# A minibinder for a sigma factor 70 region 4 protein

The target is an RNA polymerase sigma factor 70 region 4 type 2 domain-containing protein.

Target sequence: MQDAADADLIREYKATGKLDYLAALYQRYINLVYGVCLQYFDEEASKDAVMLIFEELITKLKQHEVQNFKSWLHVLSRNHCLMKLRAMKNKESLHVSVDEYPLMENGETGHHDNGITLEDNLQSMEKCLETLPEEQKRSVDLFYLKEKSYREVCVITGYEMNKVKSYIQNGKRNLKICMEQQHA

Starting binder sequence: SRRRRRLAAFILARLAEARRRVRAGSSPAEYELAVFLFELDVGESLTERFRRRYRAFRRRAAAEGTRESYIDALDRFAALVDLFPQDLPDEDR

All structures here are computer models, and every effect on binding is predicted from them rather than measured.

## Step 1. F36D/R55D

In the starting design, the first baseline, binder F36 on helix 2 lies against target M125, L145, L175 and M179. R55 on helix 3 forms a salt bridge with target E147. With both changed to aspartate, predicted affinity decreases.

Neither aspartate holds a steady contact, and the binder shifts, losing the bridge from its R21 to target E180. A carboxylate probably suits neither the nonpolar patch nor the acidic E147, though the two effects cannot be separated. The baseline stands.

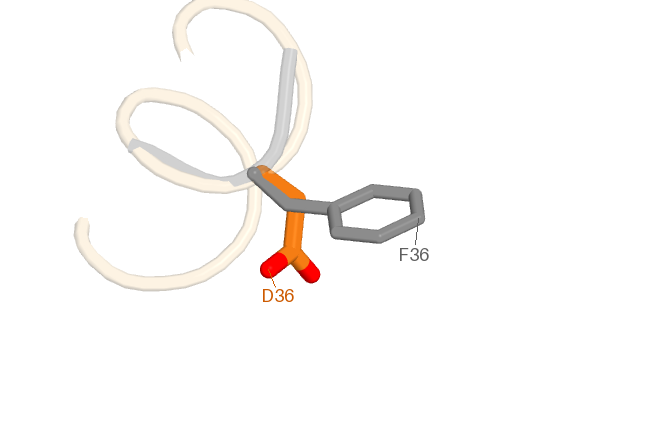
F36D, with the old binder overlaid on the new pose and no target residue near enough to draw; close-ups show old side chains in gray, new ones in orange and target residues in blue. Dashes in these pictures mark polar contacts in a single prediction; only those that persist from model to model count as bonds in the text.

## Step 2. A78R

Binder A78, on helix 4, has no lasting contact with the target. After A78R, the binder is predicted to bind tighter.

The arginine forms a salt bridge with target D20. Its length and positive charge probably account for the gain, even though binder D82 now also sits near that acid. A78R enters the baseline.

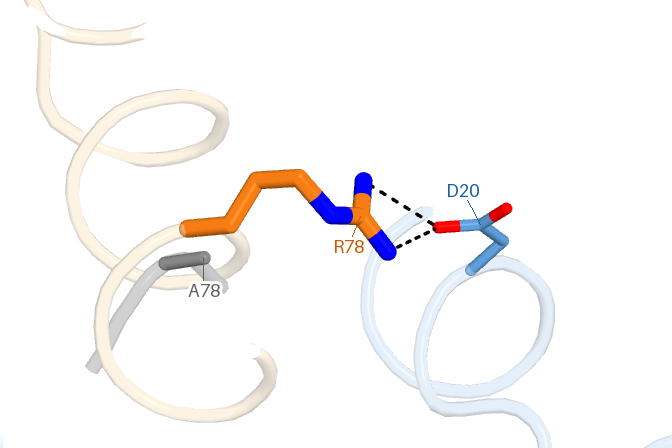
A78R with target D20.

## Step 3. R49I

Binder R49, on helix 3, pairs with target E44 and D48, hydrogen-bonds to the backbone of that E44, and lies along target K47, D48 and M51. The R49I variant is dropped, with far worse predicted binding.

The model cannot place this variant on the target reliably, so its contacts are unknown. The likely cause is that isoleucine, short and nonpolar, supplies neither the charge nor the hydrogen-bond donors that suit this acidic patch.

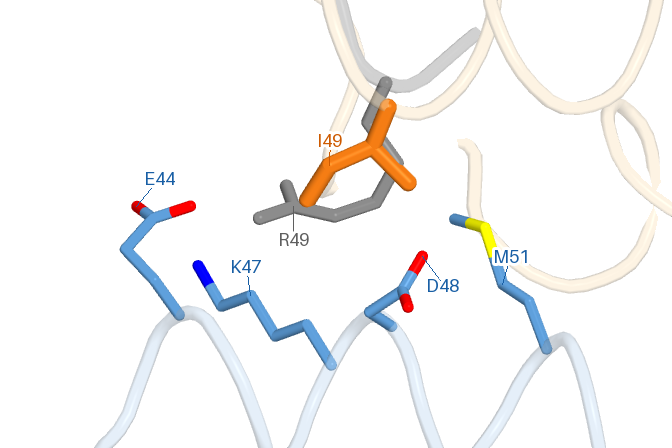
R49I with target E44, K47, D48 and M51.

## Step 4. A29V/R76M

Binder A29, on helix 2, makes a backbone hydrogen bond to target N121, while R76 on helix 4 rests against target L19 and I58. Under A29V/R76M, modelled binding is far worse, and the baseline is unchanged.

The binder moves, and V29 only grazes N121, while M76 keeps the arginine's partners. Branched valine may fit poorly where the backbone approaches the target, but removing the charge at position 76 could also contribute.

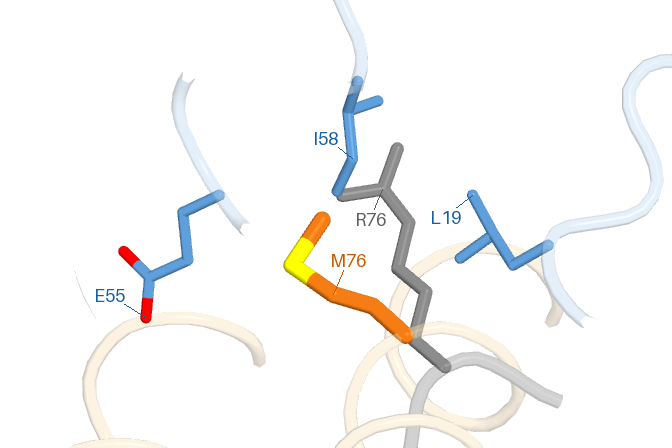
R76M with target L19, E55 and I58.

## Step 5. F36D/E44H

On binder helix 2, F36 covers the nonpolar patch around target M125 and L145, and E44 forms a salt bridge with target K172. F36D/E44H is expected to leave the binder holding the target less tightly.

Neither new residue finds a stable partner, the pose changes, and binder D41 loses its bridge to target K176. Lost hydrophobic burial and lost charge pairing are both plausible causes. Neither mutation is kept.

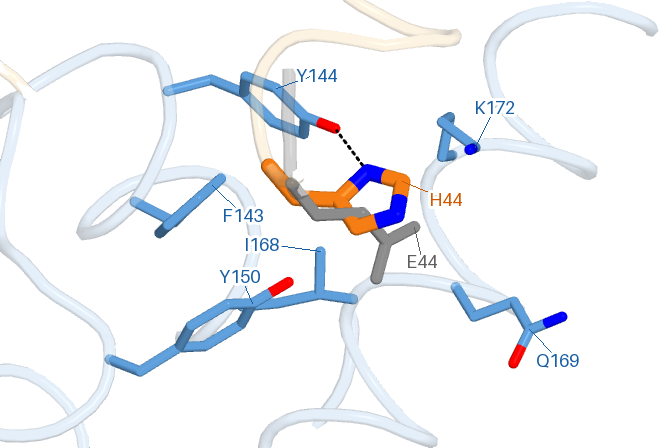
Binder E44H with target F143, Y144, Y150, I168, Q169 and K172.

## Step 6. L37M/E39Y

Binder L37 touches target K176 and E180, and E39, also on helix 2, touches target Y144. Following L37M/E39Y, computed affinity increases over the baseline.

Both new side chains keep the same partners. Elsewhere, binder R58 gains a salt bridge with target E147, while F36 loses touch with target L175 and M179. Tyrosine may offer Y144 a better, aromatic surface, and flexible methionine may settle more easily, but neither can be credited alone. Both mutations join the baseline.

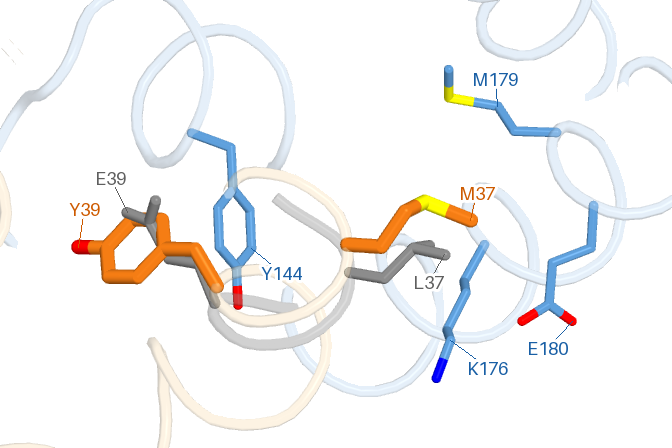
L37M/E39Y with target Y144, K176, M179 and E180.

## Step 7. D87F

Binder D87, in the loop after helix 4, lies against target M51. After D87F, the binder is predicted to bind about as before.

The ring reaches target K47 as well as M51. Other contacts rearrange: binder F84 gains target Y26, for example, while binder L40 trades target L175 for K172. The added surface apparently brings no net benefit, and the baseline keeps D87.

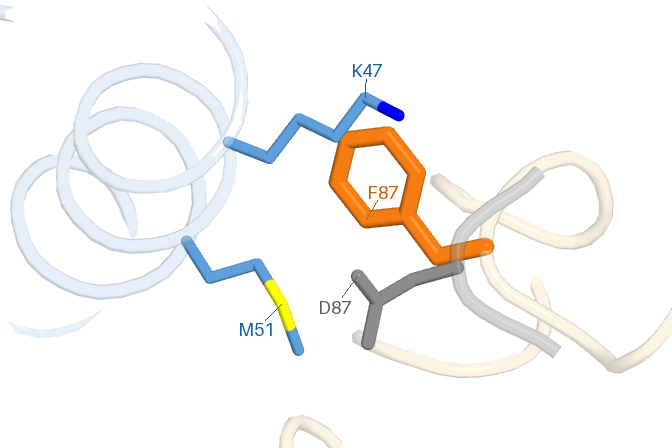
D87F with target K47 and M51.

## Step 8. M37E/D41Q

On binder helix 2, M37 contacts target K176 and E180, and D41 forms a salt bridge with the same lysine. The M37E/D41Q variant binds far worse in the model and is discarded.

The binder is displaced, with E37 only brushing target N121 and Q41 just reaching target K172. Binder A29, L33 and L40 also lose contacts. Glutamate may be repelled by target E180, and neutral glutamine cannot preserve the ion pair; either could unseat the helix.

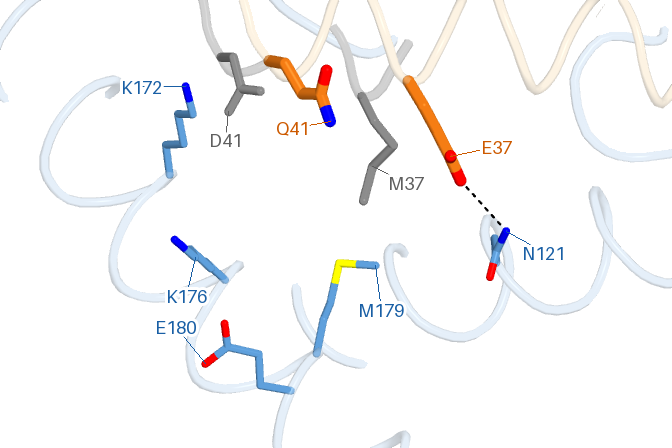
M37E/D41Q with target N121, K172, K176, M179 and E180.

## Step 9. L83F

Binder L83, on helix 4, nestles among target A23, Y26, Q27, I30 and F54. Under L83F, predicted binding is much worse.

Of those partners, phenylalanine retains only A23, and new contacts by binder L80 and F84 do not compensate. The pocket probably fits leucine closely and cannot admit a larger, rigid ring. L83 stays.

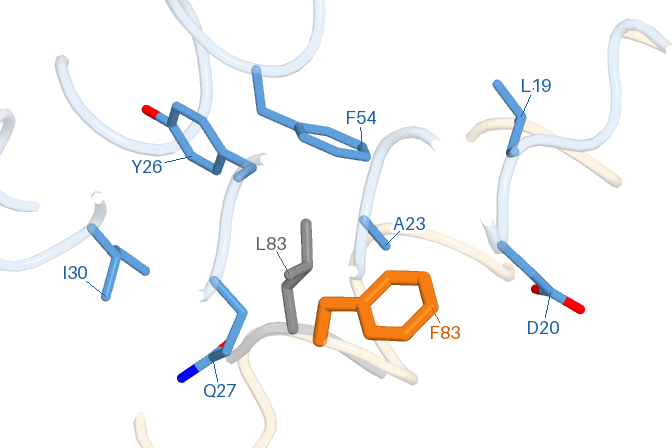
L83F with target L19, D20, A23, Y26, Q27, I30 and F54.

## Step 10. F36L

In the current baseline, binder F36 on helix 2 sits against target M125 and L145. F36L is expected to leave the binder far less tightly bound.

Leucine keeps M125 but loses L145, and a new hydrogen bond from binder E44 to the backbone of target Q169 does not offset the change. Hydrophobicity alone seems insufficient: the patch probably needs the reach and breadth of the ring, which aspartate also lacks. F36 is retained.

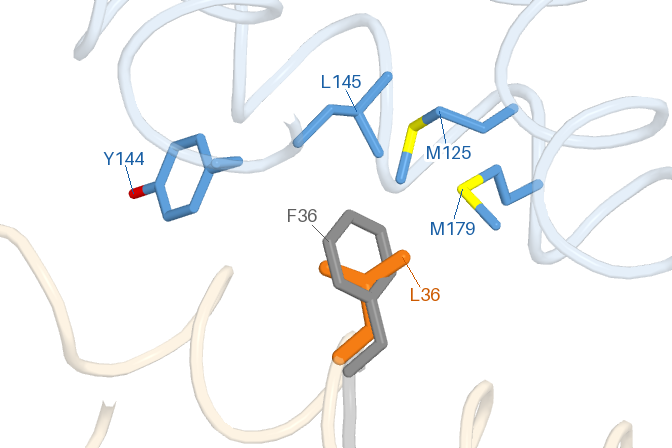
F36L with target M125, Y144, L145 and M179.

## Step 11. L40I/R53K

Binder L40, on helix 2, contacts target Y144, L175 and K176 and makes a backbone hydrogen bond to target K172. R53, on helix 3, pairs with target E55. Following L40I/R53K, predicted affinity falls below that of the baseline, which stands.

I40 loses L175 and leans on K172, and its backbone hydrogen bond switches to Y144. K53 keeps the salt bridge and adds target M51, while binder L80 loses target F54. Altered side-chain shape may disturb the nonpolar fit, but the contacts do not single out either mutation.

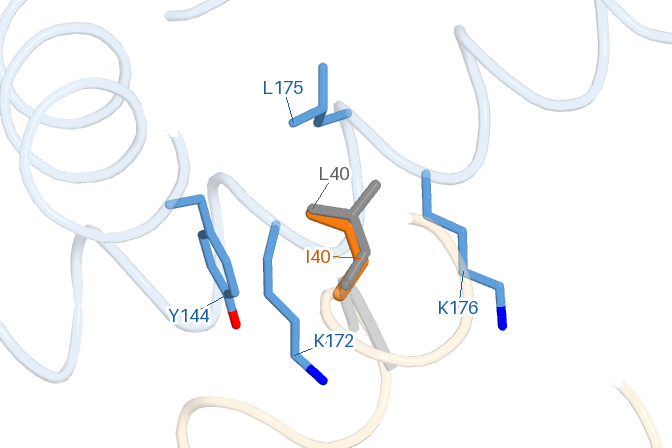
L40I with target Y144, K172, L175 and K176.

## Step 12. D82G

Binder D82, on helix 4, sits near the like charge of target D20. After D82G, modelled binding is much the same.

Glycine removes that pairing and only skims target Q27, while binder A29, L33 and M37 lose contacts. The repulsion may be mild, or its relief may be offset by glycine's poor helix propensity. The mutation is not carried forward.

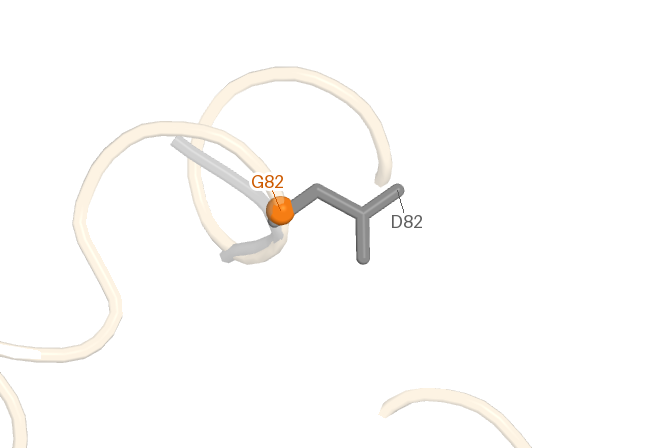
D82G, with no target residue near enough to draw.

## Step 13. D82G/D87F

Binder D82 on helix 4 neighbors target D20, and D87 in the following loop touches target M51. The D82G/D87F variant shows no real gain or loss in predicted binding.

G82 again skims target Q27, and F87 meets target K47 and M51, with some rearrangement along binder helix 2. The two individually neutral mutations appear not to cooperate, and the baseline remains.

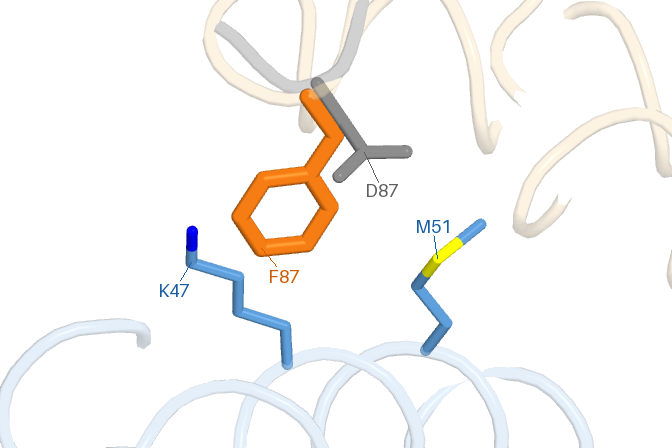
D87F in the double mutant, with target K47 and M51.

## Step 14. R6E

Binder R6, on helix 1, makes no persistent target contact. Under R6E, computed binding is essentially unaffected.

Glutamate finds no partner either, so the charge reversal probably lies too far from the interface to matter. The baseline keeps R6.

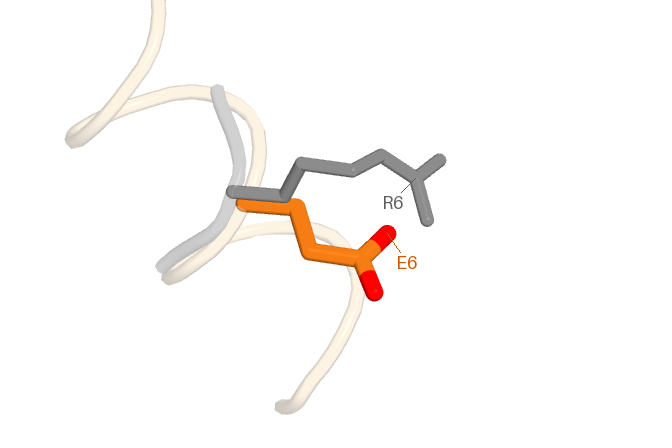
R6E, with no target residue within drawing range.

## Step 15. R5E

Binder R5, also on helix 1, has no stable partner on the target. R5E is expected to leave the binder bound about as tightly.

E5 likewise stays unengaged, which probably explains the result, although binder R76 loses contact with target L19. The mutation is not adopted.

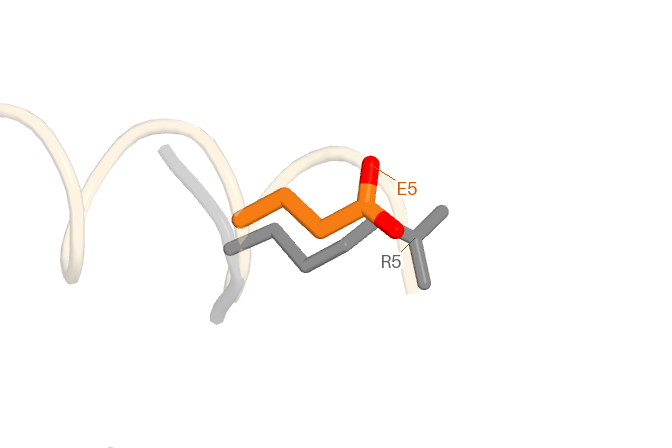
R5E, with no target residue close enough to show.

## The resulting design

The best design carries L37M/E39Y/A78R, from steps 2 and 6. It is predicted to bind far better than the starting design, and its interface is modelled with confidence.

Final binder sequence: SRRRRRLAAFILARLAEARRRVRAGSSPAEYELAVFMFYLDVGESLTERFRRRYRAFRRRAAAEGTRESYIDALDRFRALVDLFPQDLPDEDR

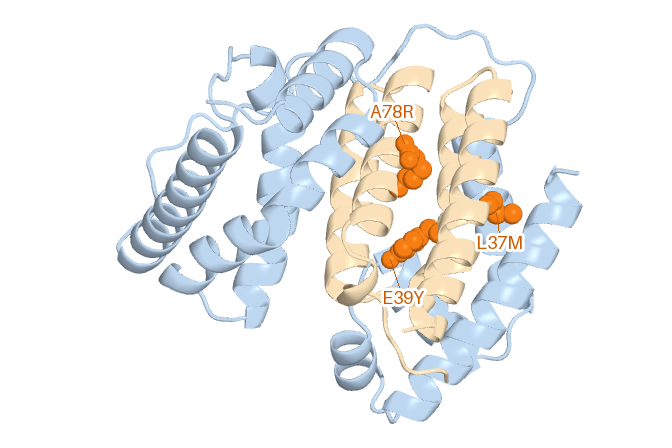
The final complex, with the target in pale blue, the binder in pale orange and the L37M/E39Y/A78R side chains as orange spheres.

## What this target wants from a binder

On binder helix 2, the predictions favor aromatic F36 against target M125 and L145, and the combination of M37 and Y39 beside target K176, E180 and Y144. They also favor keeping small A29, nonpolar L40, and acidic D41 and E44 opposite target K176 and K172, although the evidence for these comes only from paired mutations.

On helices 3 and 4, they favor arginines facing acids: binder R49 at target E44 and D48, and binder R78 at target D20. Position 83 does better with leucine in the pocket lined by target Y26, I30 and F54.

The predictions argue against replacing R49 with a short nonpolar residue, and against treating hydrophobic side chains as interchangeable: phenylalanine to leucine at 36 and the reverse at 83 are both very costly. Variants with acids at 36 or 37 also fare poorly, while the mutations tried at binder positions 5, 6, 82 and 87 offer no predicted advantage.